Substitutions in a minibinder against a Streptomyces SH3b domain

The target is an SH3b domain-containing protein from Streptomyces.

Target sequence: MLRTLRRLSALTLIPAALALPLAGTATATSTPPSGIGTGYPLSNYVGTPHPLLDVGTTCTRVTDTRSAKNSEDSGRVITLYLDPRCETPVAIIPPGDGWAWIAEVGAMSYTTSAA

Starting binder sequence: QSFAEEMEDVRKEFDSYEEVSPEDQQRFFEQYRKIFIKAGHEPGKAEKQAKWIVEHLLPKLAERNQ

Here is the predicted structure of the unmutated complex.
Amino acid sequence: MLRTLRRLSALTLIPAALALPLAGTATATSTPPSGIGTGYPLSNYVGTPHPLLDVGTTCTRVTDTRSAKNSEDSGRVITLYLDPRCETPVAIIPPGDGWAWIAEVGAMSYTTSAA
Amino acid sequence: QSFAEEMEDVRKEFDSYEEVSPEDQQRFFEQYRKIFIKAGHEPGKAEKQAKWIVEHLLPKLAERNQ
């Protein structure tokens, strides 16, 4: 009976640090922000669409946008700019409207504002 | 001259202004409206676009230039 317990003399087995996953390791996949409009890489709403978000007055970079639509229900005006600093407007798109051709090189930034 | 070049030219001209008089505002409006019409946009839409730029965008740009 006494010999069985002697096998535990080596308590060097520190449990692997499996106590808890680090906080934040299971960052849930967040729902992407709702798009209020759609940008397109080519004129006339051609190519793989991508959402345009309700970014407000924050000047936001965009790529692959040579045409765009604004959802009828958005309540926002989408303004697209030629430059990355929201300085040179090239399209103003009210809710429910579209802009079939923005510029040969495409828009580089956008903002949204109250309709 | 291309649409993008024309829009950029008007934008650069605006950079020389510290404040925009009503007369200057009207002149910028006419410039933008003409550019949009030349690009093939419907005249009523061109007018709304030009008005939005002059009334809402240019004042914000002037604030950033300060």
């Amino acid at each position: 009976m006494l010999r069985t317990l002697r096998r535990l003399s080596a308590l060097t087995l520190i449990p692997a640090a499996l106590a808890l996953p680090l906080a934040g390791t299971a960052t849930a996949t967040s729902t992407p922000p709702s798009g209020i409009g759609t940008g397109y890489p080519l004129s006339n709403y051609v190519g793989t669409p991508h959402p345009l978000l309700d970014v407000g007055t924050t000047c936001t970079r965009v790529t692959d946008t040579r045409s765009a639509k604004n959802s009828e229900d958005s309540g926002r005006v989408i303004t697209l700019y030629l430059d990355p600093r929201c300085e040179t407007p090239v399209a103003i798109i009210p809710p429910g409207d579209g802009w079939a051709w923005i510029a040969e090189v495409g828009a580089m930034s956008y903002t949204t504002s109250a309709a | 001259q291309s649409f993008a070049e024309e829009m950029e030219d008007v934008r650069k001209e605006f950079d020389s202004y510290e404040e925009v008089s009503p007369e200057d505002q009207q002149r910028f409006f006419e410039q933008y409206r003409k550019i949009f019409i030349k690009a093939g946009h419907e005249p009523g839409k061109a007018e709304k676009q030009a008005k939005w730029i002059v009334e809402h965008l240019l004042p914000k740009l002037a604030e950033r230039n300060q």

All structures here are computed, and the effects on binding are estimates drawn from them that no experiment has tested.

1. What happens when the binder's Arg64 is changed to His? The variant scores below the starting design. Arg64, on the third helix, forms a salt bridge with the target's Glu87 and hydrogen bonds to the backbone of Arg85 and Cys86 in the same loop. Histidine makes no consistent contact, probably because it is shorter and mostly uncharged. The starting sequence remains the working design.

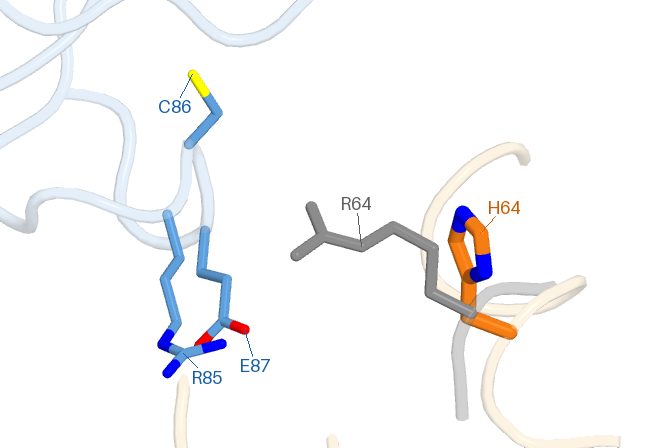
Arg64 to His near the target's Arg85, Cys86 and Glu87, with the old side chain in gray, the new one in orange and target residues in blue. In every panel, a dashed line is a polar contact in that particular model; the description keeps to bonds found in a majority of the models.

2. How does Phe3 to Trp fare in the binder's first helix? The modelled interface deteriorates sharply. Phe3 rests against the target's Val90 and Trp101, whereas the tryptophan variant cannot be placed on the target with confidence. The larger double ring may not fit the space that suits a phenyl ring.

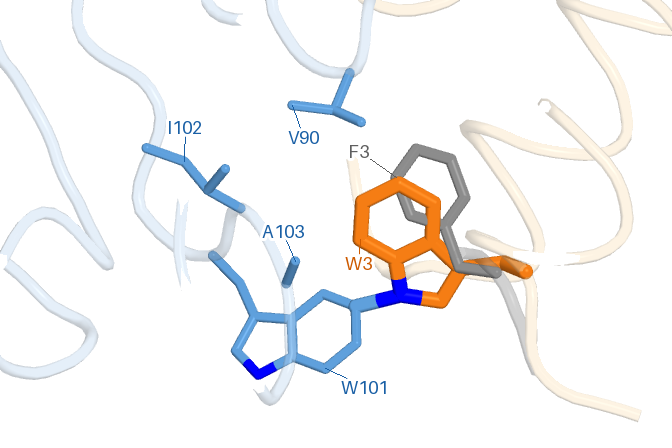
Phe3 to Trp beside the target's Val90, Trp101, Ile102 and Ala103.

3. What does Gln49 to Lys do in the third helix? It is predicted to destabilize the complex severely. Gln49 hydrogen bonds to the backbone of the target's Ile92 and lies against Ile92 and Trp99. With lysine, no reliable binding arrangement emerges. A neutral amide can both donate and accept hydrogen bonds, while lysine only donates and brings a charge that may be costly between these nonpolar side chains.

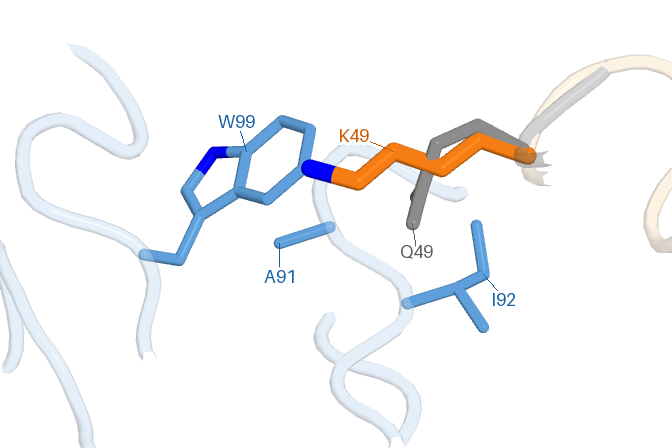
Gln49 to Lys, overlaid on the earlier design's pose, with the target's Ala91, Ile92 and Trp99.

4. What follows from reversing a charge on the same helix, with Lys45 to Glu? The result is inferior by the score. Lys45 forms a salt bridge with the target's Asp97, hydrogen bonds to the backbone of Gly98 and packs against Trp99. The glutamate variant has an uncertain position, so its contacts cannot be read, but a negative charge would be expected to repel Asp97.

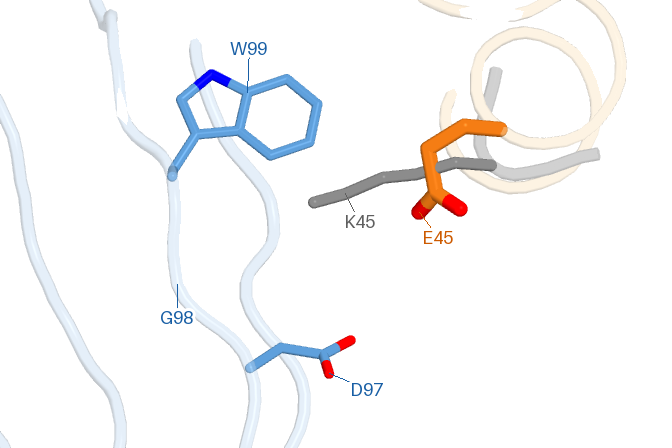
Lys45 to Glu near the target's Asp97, Gly98 and Trp99.

5. And the neutral substitution Lys45 to Gln? This is expected to reduce affinity as well. Glutamine holds no lasting contact with the target, so the links to Asp97, Gly98 and Trp99 all go. Since it cannot be blamed for charge repulsion, the likely lesson is that lysine's positive charge and reach contribute something of their own.

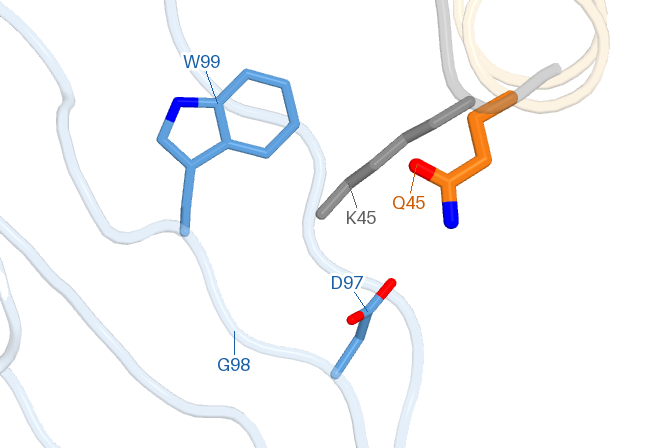
Lys45 to Gln with the target's Asp97, Gly98 and Trp99.

6. How does the first helix respond to Ala4 to Leu? The variant scores far below the working design. Ala4 touches the target's Leu82 with its single methyl group. Leucine might seem a natural partner for another leucine, yet the model finds no convincing placement for this binder. The extra bulk may keep the helix from settling against the target.

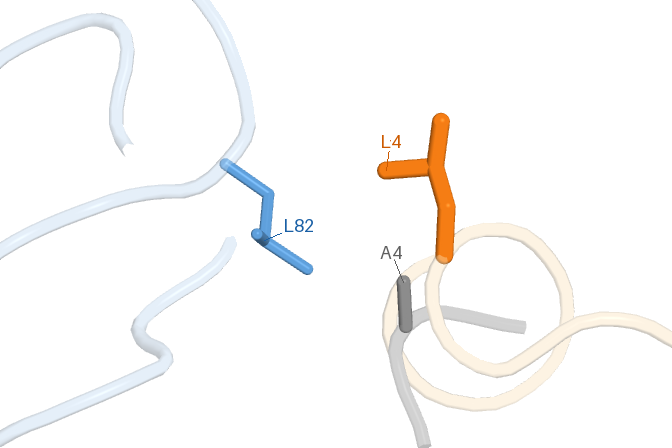
Ala4 to Leu next to the target's Leu82.

7. What comes of His41 to Tyr, in the loop between the binder's second and third helices? The modelled interface deteriorates. His41 lies against the target's Trp99, and with tyrosine the binder's position becomes uncertain. Both side chains are aromatic, so a ring alone is evidently not enough. Histidine's compact shape or its ring nitrogens may matter.

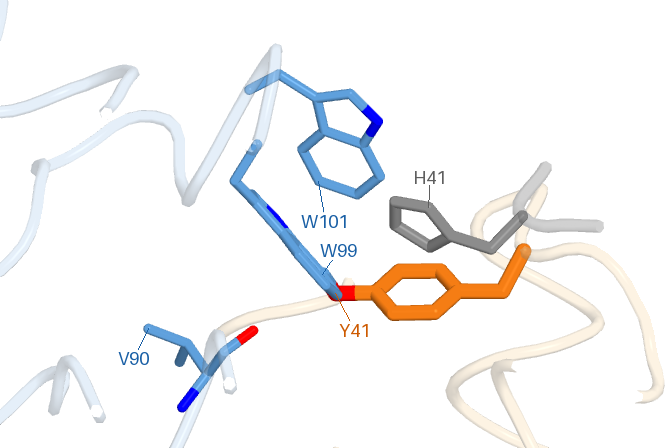
His41 to Tyr near the target's Val90, Trp99 and Trp101.

8. What is the effect of Met7 to Leu in the first helix? It is predicted to stabilize the complex greatly. Methionine packs against the target's Val90, while leucine reaches both Val90 and Leu82. Hydrogen bonds to the target's Glu104 also appear, from the binder's Ser2 and the backbone of Ala4. The branched, less flexible side chain probably fits this nonpolar patch more closely and helps seat the start of the helix. This variant becomes the working design.

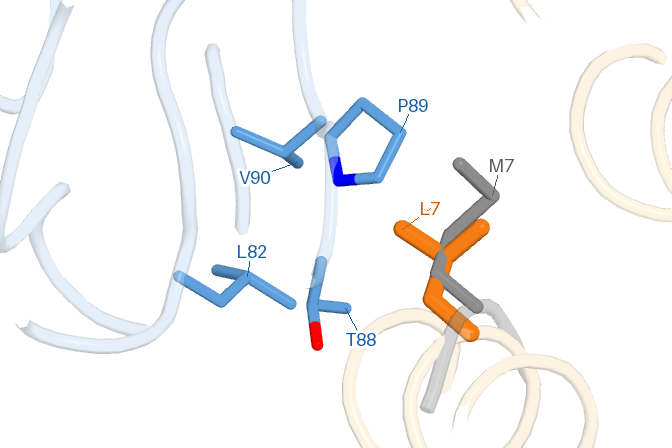
Met7 to Leu among the target's Leu82, Thr88, Pro89 and Val90.

9. With Leu7 in place, what does Ala4 to Leu do? It is expected to reduce affinity substantially. Leu4 packs against the target's Leu82 and Val105, but the backbone hydrogen bond from position 4 to Glu104 disappears. The binder's Ser2 also loses its bond to Glu104, and Phe3 loses contact with the target's Ala103. Both trials at this position suggest that a small residue lets the helix approach closely, which matters more than added nonpolar surface.

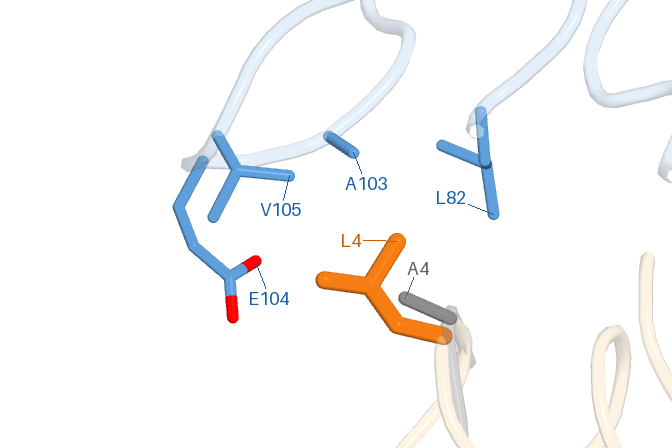
Ala4 to Leu with the target's Leu82, Ala103, Glu104 and Val105.

10. How does Arg64 to Met compare with the working design? It is far inferior by the score. Arg64 here bridges to the target's Glu87 and hydrogen bonds to the backbone of Arg85, despite that residue's nearby positive charge. Methionine only grazes Glu87. Elsewhere the binder's His41 gains contact with Trp101, but both bonds to Glu104 are lost, along with the packing of the binder's Arg11 against Thr88. Taken with histidine, this suggests that the site needs charge and hydrogen bond donors as well as length.

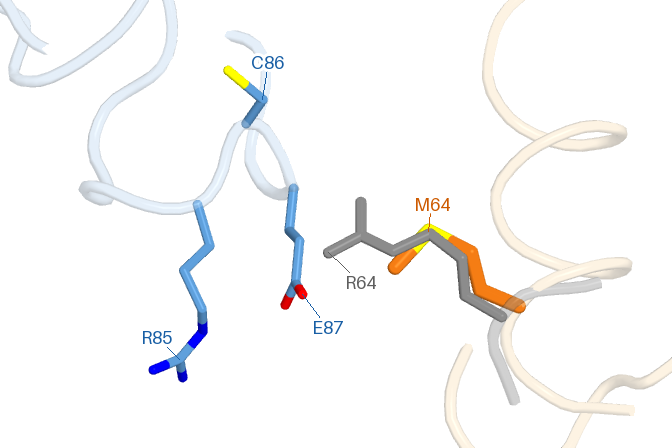
Arg64 to Met beside the target's Arg85, Cys86 and Glu87.

11. What about Ala39 to Gln, on the binder's second helix? The modelled interface deteriorates markedly. Alanine scarcely reaches the target's Trp101, and glutamine does pack against it. However, the binder's Arg11 and Arg64 both lose their salt bridges to the target's Glu87. The longer side chain may shift the whole binder, gaining a local contact at the expense of two charge pairs.

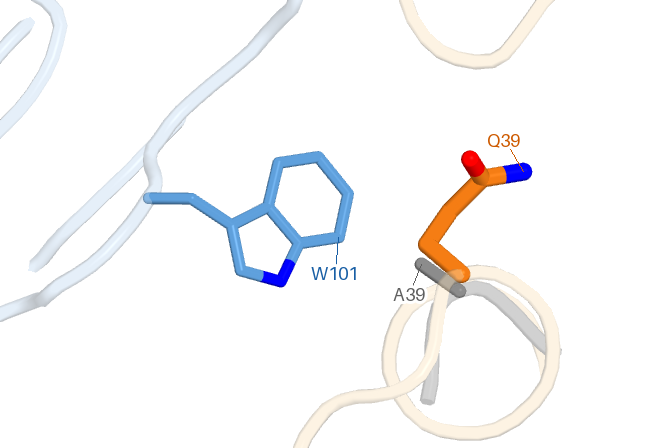
Ala39 to Gln next to the target's Trp101.

12. How does an aromatic side chain fare in Lys45 to Tyr? The variant scores well below the working design, by a large margin. Lysine pairs with the target's Asp97 and lies along Trp99, whereas the tyrosine variant yields no trustworthy pose. A ring could in principle pack against tryptophan, but like glutamate and glutamine, tyrosine lacks the positive charge that Asp97 appears to favor.

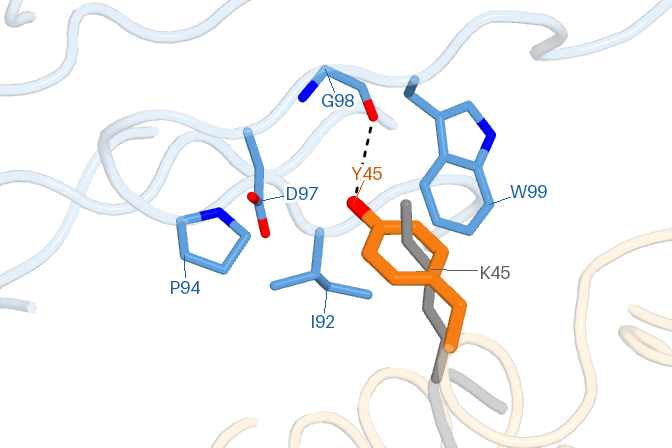
Lys45 to Tyr near the target's Ile92, Pro94, Asp97, Gly98 and Trp99.

13. What does His41 to Leu do in the binder's loop? It is predicted to destabilize the complex strongly. Histidine packs against the target's Trp99, and the leucine variant cannot be positioned reliably. Neither a larger ring nor an aliphatic group has replaced it successfully. Its small polar ring may suit both Trp99 and the shape of the loop, though the contacts do not settle the cause.

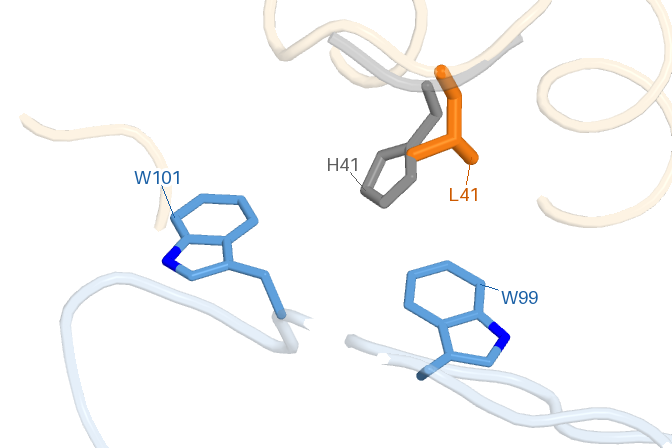
His41 to Leu, overlaid on the earlier design's pose, with the target's Trp99 and Trp101.

14. What happens when the third helix is trimmed by Leu61 to Ala? A large reduction in affinity is expected. Leu61 lies against the target's Glu87, which alanine no longer touches consistently. The binder's Arg11 gains a hydrogen bond to Thr88 and His41 gains contact with Trp101, but Arg64 loses its bond to the Arg85 backbone and both bonds to Glu104 vanish. Such scattered changes suggest that leucine's bulk helps set how the binder sits on the target.

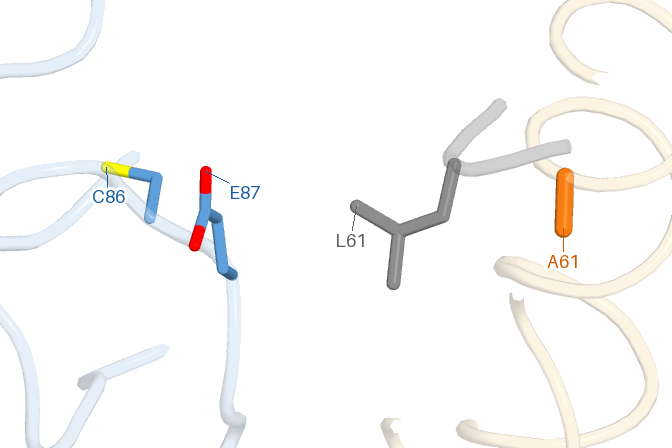
Leu61 to Ala near the target's Cys86 and Glu87.

15. What does a hydroxyl group change in Phe36 to Tyr, on the second helix? The modelled interface improves greatly. Phenylalanine only brushes the target's Val90 and Trp99, while tyrosine packs against both and hydrogen bonds to the backbone of Val90. The hydroxyl probably anchors the ring by pairing with an exposed backbone group of this strand. At the target's Glu104, the binder's Ser2 trades its hydrogen bond for packing, and the Phe3 backbone gains a hydrogen bond. The substitution joins Leu7 in the working design.

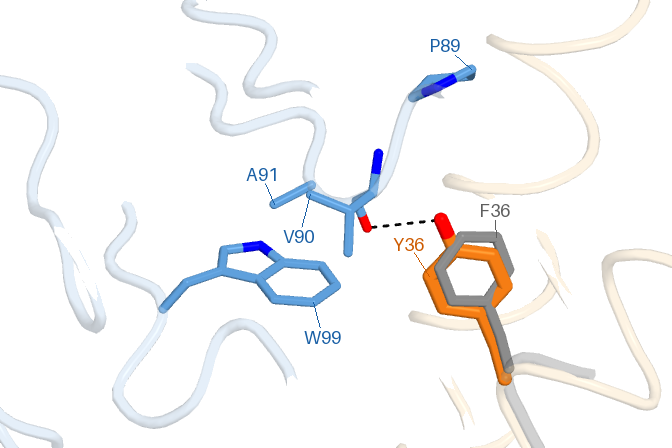
Phe36 to Tyr with the target's Pro89, Val90, Ala91 and Trp99.

16. How does Arg11 to His fare in the first helix? It scores far below the working design. Histidine keeps arginine's hydrogen bond to the backbone of the target's Glu87 and its packing against Glu87 and Thr88, but not the salt bridge. The binder's Arg64 loses its bridge to Glu87 too, and Ile53 loses contact with the target's Ile92. New contacts from the binder's Ser2, Ala4 and Ala39 do not compensate, which points to the importance of charge pairing at Glu87.

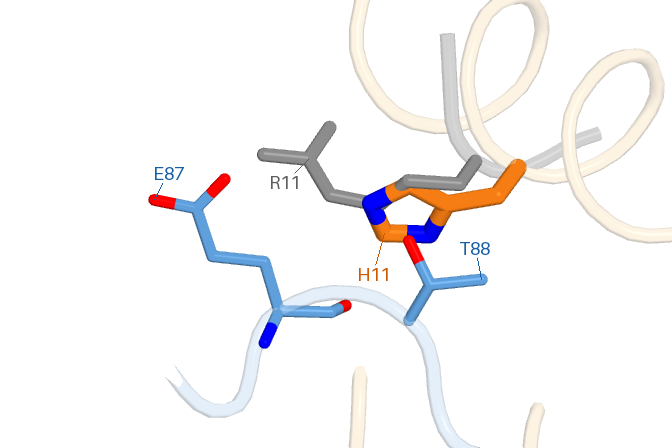
Arg11 to His beside the target's Glu87 and Thr88.

The best design overall carries Met7 to Leu and Phe36 to Tyr. It scores far above the starting design, and its interface is predicted with confidence.

Final binder sequence: QSFAEELEDVRKEFDSYEEVSPEDQQRFFEQYRKIYIKAGHEPGKAEKQAKWIVEHLLPKLAERNQ

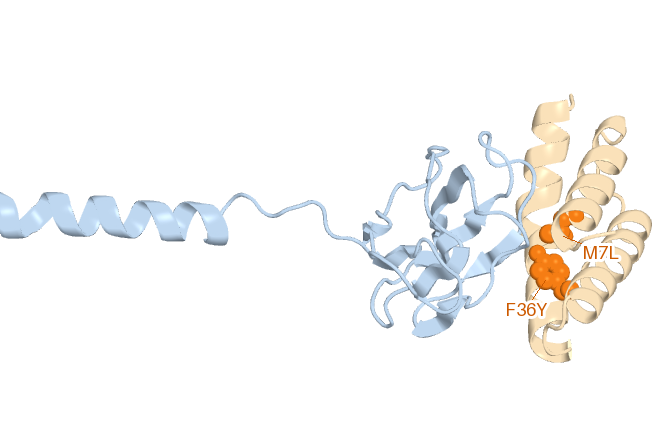
The final complex, with the target in pale blue, the binder in pale orange and the side chains that differ from the start as orange spheres.

For this target, the predictions favor close nonpolar packing around Val90, supplied by the binder's Phe3, Leu7 and Tyr36. Hydrogen bonds to the same strand's backbone come from Tyr36 at Val90 and Gln49 at Ile92. The binder's Trp52, Ile53 and Leu57 cover the target's Val77, Ile92 and Pro89, although no trial varies them.

The predictions also favor long, positive side chains facing the target's acidic residues: Arg11 and Arg64 at Glu87, and Lys45 at Asp97. Histidine is preferred at binder position 41, against Trp99, and a small residue at position 4, where the binder's backbone approaches Glu104. Leu61 is worth keeping even though it has no steady target contact in the final model. The changes to avoid are removing those positive charges, putting lysine at position 49, and adding bulk at positions 3, 4 or 39, where even a new contact can come with greater losses elsewhere.